The target is the formaldehyde-responsive transcriptional repressor FrmR from Pseudomonadota.

Target sequence: MPYNDREKKQALTRVRRIKGQVAALEQALDEGTECGVILHQLAAVRGAVNGLMAVVLESYLREEFPDNETRTNSQRKSIDETISIVRSYLR

Starting nanobody, numbered sequentially along the chain: QLQLVESGGGLVQAGGSLRLSCTASGSSDEMGWFRQGPGKEREFVASINVPAGITYYVDSVKGRFTISRDNAKNTLYLQMNSLKSEDTAVYYCAAFKLRRNLEYEHWGKGTRVTVSS

Predicted complex (target, then binder):
Amino acid sequence: MPYNDREKKQALTRVRRIKGQVAALEQALDEGTECGVILHQLAAVRGAVNGLMAVVLESYLREEFPDNETRTNSQRKSIDETISIVRSYLR
Amino acid sequence: QLQLVESGGGLVQAGGSLRLSCTASGSSDEMGWFRQGPGKEREFVASINVPAGITYYVDSVKGRFTISRDNAKNTLYLQMNSLKSEDTAVYYCAAFKLRRNLEYEHWGKGTRVTVSS
């Protein structure tokens, strides 16, 4: 749950850019735009989605593992697993 | 690392025009303009895919604003025509660079646009 009010608004701003990228991609495809141009737009969409995912994962980590709580072994495993997921997207 | 410097903001009467510029110190995969009005959150305005040249605009500026880029100068432009008081904001240049399938964002300090009635 990546939601204090500020985090929500920041995520929505990212989503609105992605929406625009996808709409532009749709128009380019309808117009028969060459594949090289389409691939560049697809790369931009993928990058923006991955950037949003990193932000959401960071918020999830802060929600699941707040600094003021004693961590169990189960929580430690969950932290390690989540870090591994984040690393795969940073590659 | 990547530095973005905006210019071209100012005071203009409604119906007028301004052209914003943003010079980047290096390359990026996408660039865009965002704005933040008084007491509001930052909002997306327009973007351009740098290699592809594909552009997108939020509906409220379509037909009035044109985003463009001079690739040789690493300079992004926003031509703003038929300005309205609602367009009053600090305008931010943003650049988005892909590294290992993640997107890193870089922001300028902003340039102020005031549209008077």

All structures and outcomes here are computed rather than measured, so experiments might show something different.

Relative to the starting nanobody, our first parent sequence, would the replacements Pro51His, Glu103Asn and Glu105Asp be expected to raise or lower binding?

Result: Lower it sharply, most likely. In the parent sequence, binder Pro51 rests against target His40, while Glu103 and Glu105 form salt bridges with target Arg17 and Arg14, respectively. The variant has no reliable bound structure, and this trial cannot separate the three effects.

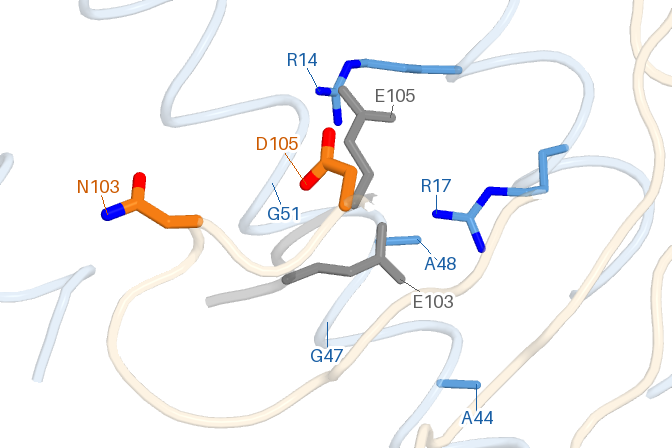
Glu103Asn and Glu105Asp overlaid on the parent pose near target Arg14 and Arg17, with old side chains gray, new ones orange and target residues blue. The close-ups each come from a single predicted structure, whose polar contacts are dashed; the text counts only contacts that most of the models share.

In the computational model, does Phe96Gln tighten or loosen the complex?

Result: It loosens it greatly. Binder Phe96 lies against target Arg17, whereas the glutamine variant finds no convincing placement. An aromatic ring probably gives arginine a broad surface that a flexible, polar side chain cannot supply.

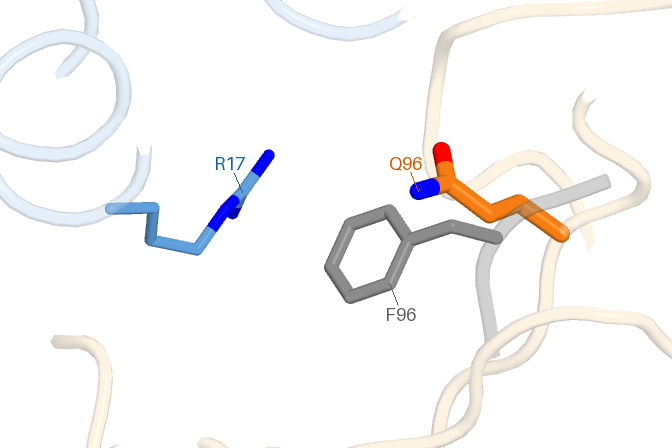
Phe96Gln beside target Arg17.

Is the variant with Asn49Asp, Ala52Pro and Arg99Lys predicted to weaken or strengthen the association?

Result: Weaken it severely. Binder Asn49 hydrogen-bonds to the target's His40 backbone and Gln41, Ala52 touches target Val37, and Arg99 has no steady partner. The new contacts are uncertain, but aspartate lacks asparagine's hydrogen-bond donor and proline restricts the backbone, so either might contribute.

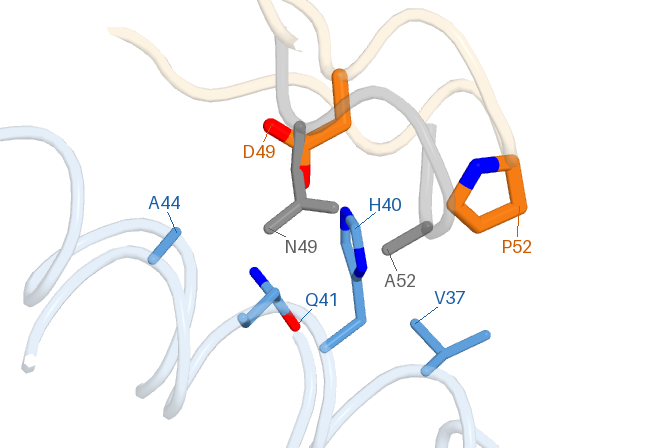
Asn49Asp and Ala52Pro near target Val37, His40 and Gln41.

For predicted binding, is Glu30Val an upgrade or a downgrade?

Result: A large downgrade. Binder Glu30 makes a salt bridge with target Arg17 and a hydrogen bond to target Gln21. Valine's side chain can form neither, which may explain why no dependable complex emerges.

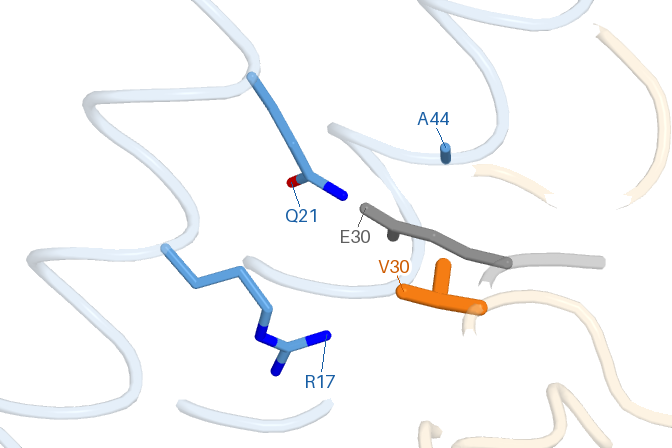
Glu30Val near target Arg17 and Gln21.

Which better describes Phe96Asp in the model: a stronger binder than the parent sequence, or a weaker one?

Result: A far weaker one. Aspartate could in principle pair with target Arg17, yet the variant cannot be placed reliably. As with glutamine, losing the ring's packing seems to be the cost, and negative charge does not repay it.

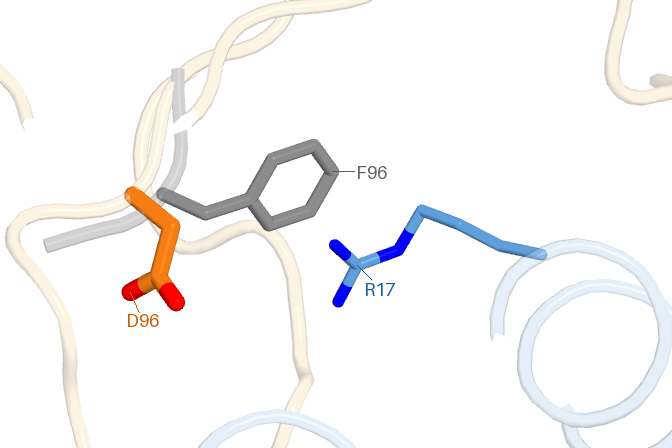
Phe96Asp overlaid on the parent pose beside target Arg17.

Would Arg100Gly, Leu102Phe and Glu103Asp together be expected to raise or lower binding?

Result: Neither; it likely stays about the same. Binder position 100 loses its contact with target Arg91, while Phe102 packs against target Asn50 and Leu90, which leucine only grazes. Asp103 keeps the salt bridge to target Arg17 and adds hydrogen bonds to the target backbone at Gly47 and Ala48. Gains and losses may cancel, and the parent sequence stays.

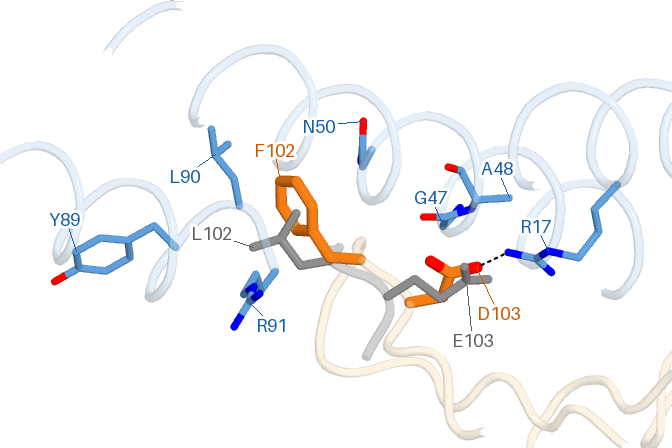
Glu103Asp and Leu102Phe near target Arg17, Gly47, Asn50 and Leu90.

Does Pro51Asn tighten or loosen the modelled complex?

Result: It loosens it. Both residues sit against target His40, so the contacts do not explain the loss. Proline's rigidity may help hold this binder loop in shape.

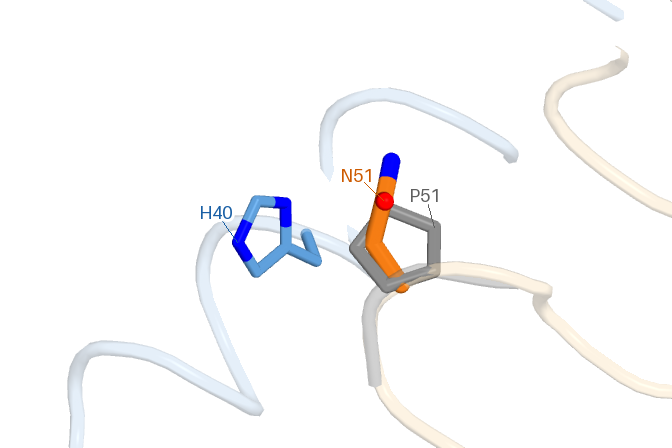
Pro51Asn beside target His40.

Do Glu30Val, Ala52Ser and Arg100Val weaken or strengthen the computed association?

Result: They weaken it greatly. The original residues reach target Arg17, Gln21, Val37 and Arg91, while the variant has no trustworthy binding geometry. Glu30Val is very costly alone, so we learn little about its companions.

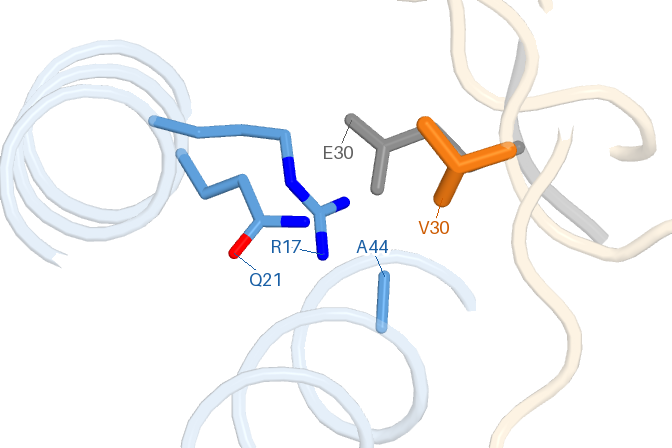
Glu30Val overlaid on the parent pose near target Arg17 and Gln21.

Is the combination of Pro51Glu, Ile54Tyr and Arg100Lys an upgrade or a downgrade for predicted binding?

Result: A downgrade. Binder Ile54 fits against target Val37 and Gln41, with Pro51 on target His40 and Arg100 on target Arg91. A bulky tyrosine or the loss of proline could disturb the fit, but the new arrangement is too uncertain to tell.

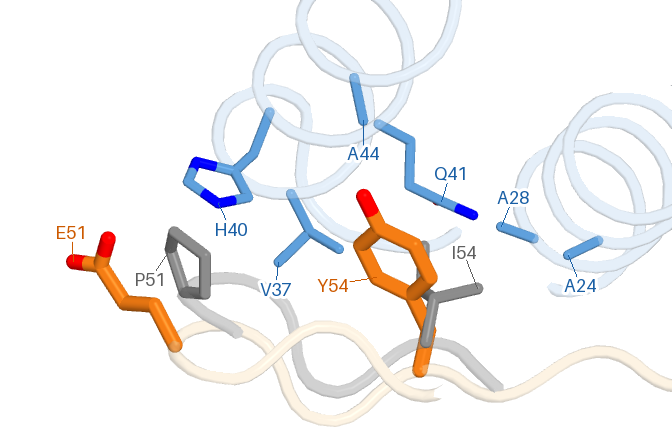
Ile54Tyr and Pro51Glu near target Val37, His40 and Gln41.

Should we expect Glu30Leu to give a stronger binder than the parent sequence, or a weaker one?

Result: A much weaker one, by prediction. Like valine, leucine yields no credible complex. A longer hydrophobic side chain apparently cannot replace glutamate's polar bonds to target Arg17 and Gln21.

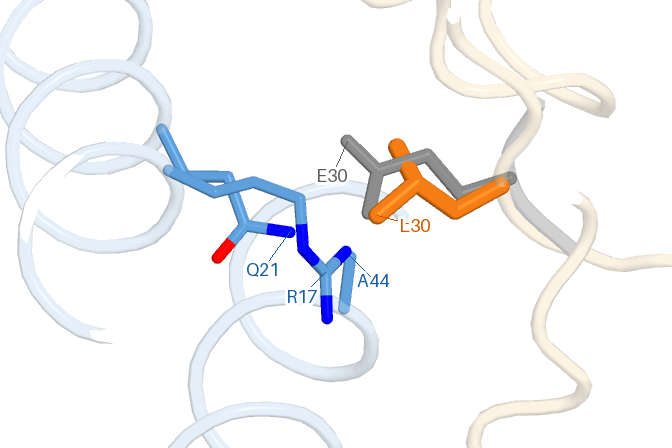
Glu30Leu overlaid on the parent pose near target Arg17 and Gln21.

Would Glu103Tyr be expected to raise or lower binding?

Result: Lower it steeply, most likely. Binder Glu103 pairs with target Arg17 while lying against the target helix at Gly47 and Ala48. Tyrosine's contacts remain unresolved, but it removes the charge and adds bulk, and either could hurt.

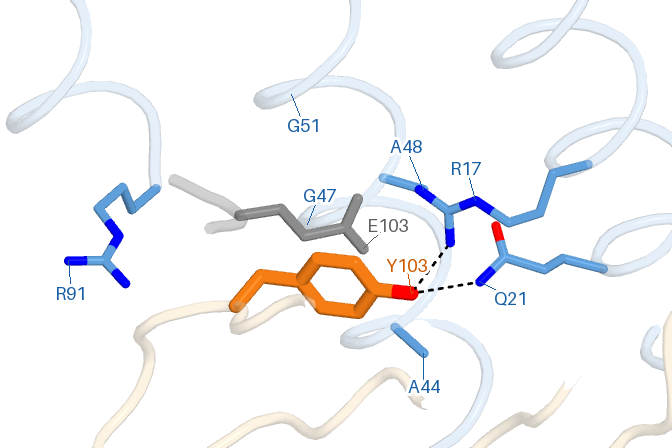
Glu103Tyr near target Arg17, Gly47 and Ala48.

In the model, do Glu30Val, Phe96Gln and Arg100Lys tighten or loosen the complex?

Result: They loosen it drastically. No reliable arrangement remains once two partners of target Arg17 are changed, each change already harmful alone. Any effect of lysine on the contact with target Arg91 is hidden.

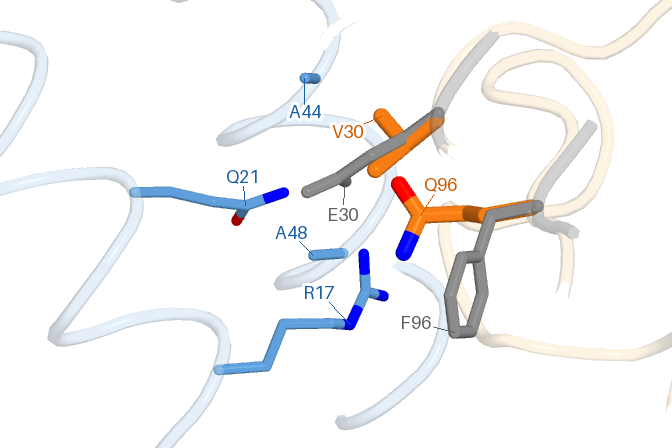
Glu30Val and Phe96Gln overlaid on the parent pose around target Arg17 and Gln21.

Are Asn49Ser, Arg100Glu and Glu105Tyr predicted to weaken or strengthen the association?

Result: Weaken it. Binder Ser49 loses asparagine's hydrogen bonds and only brushes target Gln41, Glu100 leaves target Arg91, and Tyr105 trades the salt bridge with target Arg14 for a hydrogen bond. Although binder Tyr56 gains contact with target Lys19, binder Pro51 and Ile54 lose their packing. Asn49 may anchor their loop, though this trial does not isolate it.

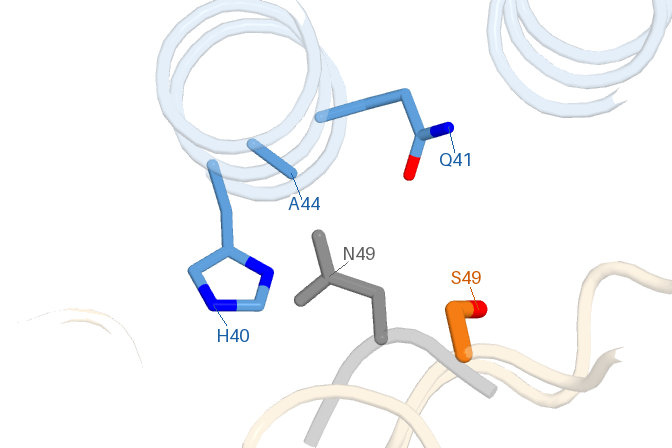
Asn49Ser near target His40 and Gln41.

For computed binding, do Pro51His, Glu103Ser and Glu105Tyr amount to an upgrade or a downgrade?

Result: A large downgrade. The binder's partners for target His40, Arg17 and Arg14 all change, and its placement becomes doubtful. Losing the acid at 103 is a plausible cause, given Glu103Tyr, but losing Pro51 may add to it.

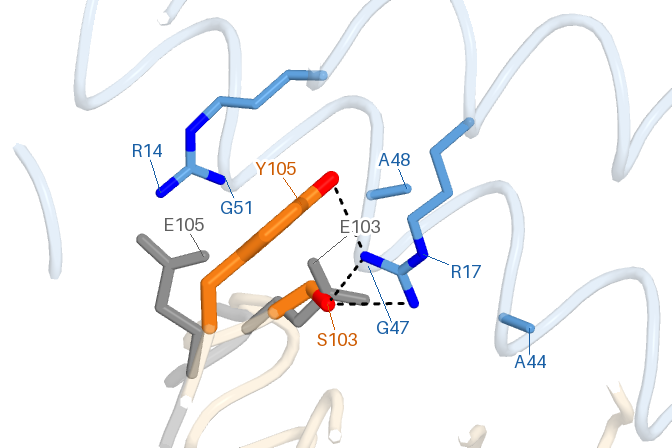
Glu103Ser and Glu105Tyr near target Arg14 and Arg17.

Which better describes the modelled variant with Asn49Leu, Asn101Gly and Glu103Asp: a stronger binder or a weaker one?

Result: A weaker one. Binder Asn101 packs against and hydrogen-bonds to target Arg46, and its backbone bonds to target Asn50. The new contacts cannot be assigned. Since Asp103 is tolerated in another combination, suspicion falls on the two lost asparagines.

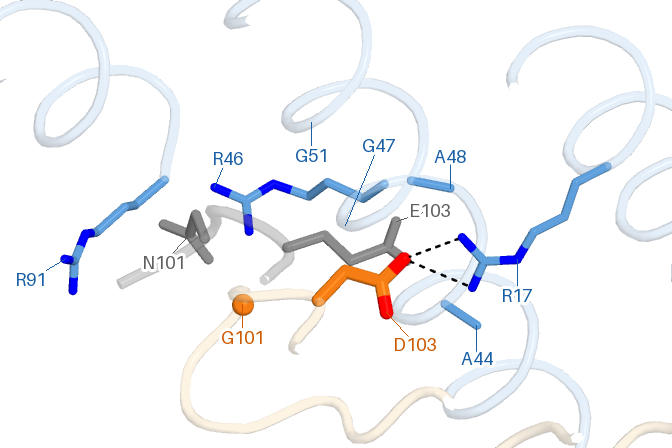
Glu103Asp and Asn101Gly near target Arg17, Arg46 and Gly47.

Would Leu102Phe alone be expected to raise or lower binding?

Result: Raise it, most likely. Leucine skims target Asn50, Gly51 and Leu90, and phenylalanine just as lightly touches target Asn50 and Ala54. Elsewhere, binder Tyr56 gains packing against target Ala24. These small shifts do not clearly explain the gain. Phe102 is carried into the parent sequence.

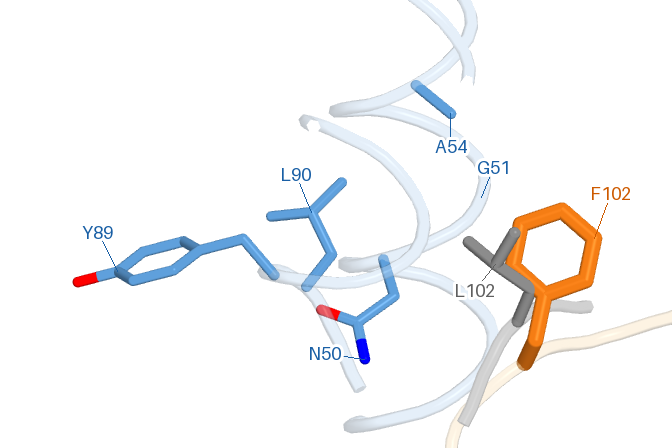
Leu102Phe near target Asn50, Gly51, Ala54 and Leu90.

Do Thr55Val, Tyr56Trp and Glu105Arg tighten or loosen the modelled complex of this new parent sequence?

Result: They tighten it greatly. Binder Tyr56 lies against target Arg17, Gly20, Gln21 and Ala24. Tryptophan keeps the last three contacts, hydrogen-bonds to the target's Arg17 backbone and reaches target Gln41. Binder position 55 only grazes target Ala24 before and after, while Arg105 gives up a salt bridge and puts a like charge near target Arg14. Tryptophan has the most favorable-looking contacts, but no replacement is tested alone. All three are carried forward.

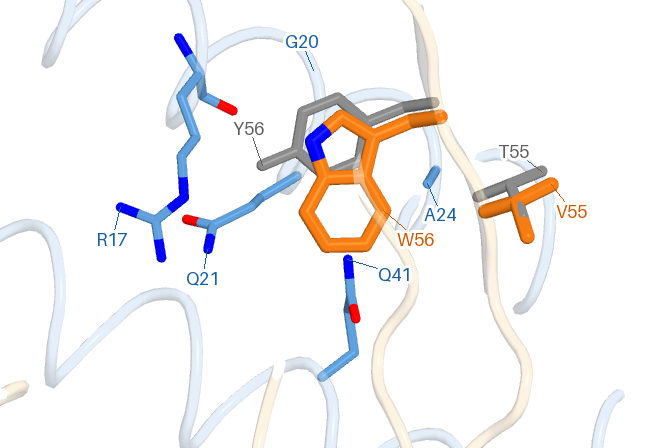
Tyr56Trp and Thr55Val near target Arg17, Gly20, Gln21, Ala24 and Gln41.

Does Glu103Trp weaken or strengthen the predicted association of the updated parent sequence?

Result: It weakens it greatly. Tryptophan still covers target Gly47 and Ala48 and adds target Ala44, but the salt bridge to target Arg17 is gone. Extra packing seems a poor substitute for that charge, and the replacement is dropped.

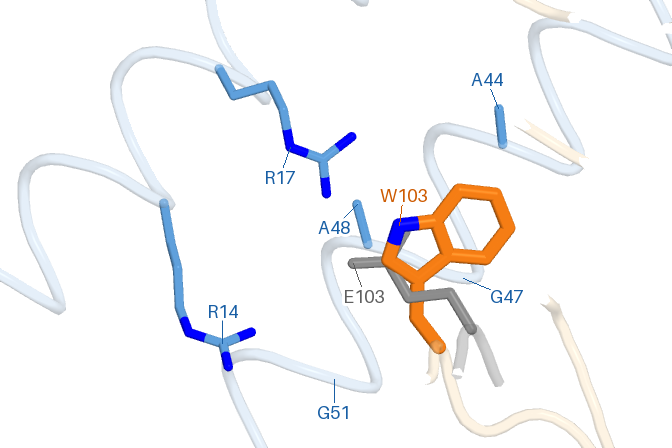
Glu103Trp near target Arg17, Ala44, Gly47 and Ala48.

The best design overall carries Thr55Val, Tyr56Trp, Leu102Phe and Glu105Arg. It is predicted to bind far better than the start, with moderate confidence in its interface.

Final sequence: QLQLVESGGGLVQAGGSLRLSCTASGSSDEMGWFRQGPGKEREFVASINVPAGIVWYVDSVKGRFTISRDNAKNTLYLQMNSLKSEDTAVYYCAAFKLRRNFEYRHWGKGTRVTVSS

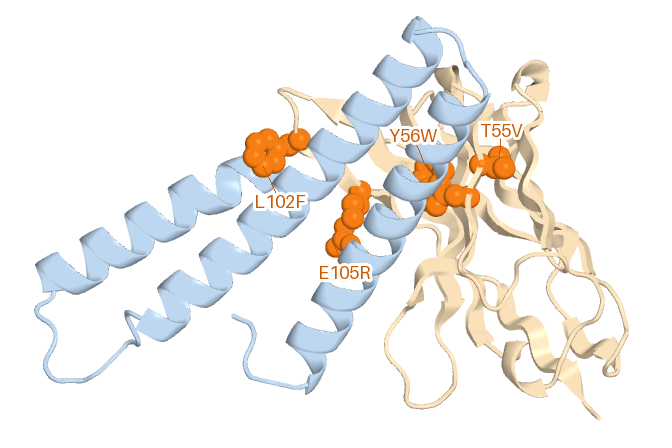
The whole final complex, with the target pale blue, the binder pale orange and side chains that differ from the start as orange spheres.

What, then, does FrmR want from a binder? The predictions favor surrounding target Arg17 with acids at binder positions 30 and 103 and an aromatic ring at 96. They favor keeping binder Pro51 and, less certainly, Asn49, Ala52 and Ile54 against the target's Val37, His40 and Gln41, along with binder Asn101 for hydrogen bonds to target Arg46 and Asn50.

They also favor phenylalanine at binder position 102, which in the final complex meets target Asn50, Gly51 and Tyr89, and a broad tryptophan at 56, at least alongside Val55 and Arg105. In that combination, the salt bridge to target Arg14 is dispensable. What they disfavor is trading the binder's acids at 30 or 103 for hydrophobic or aromatic bulk, or its ring at 96 for a smaller polar side chain.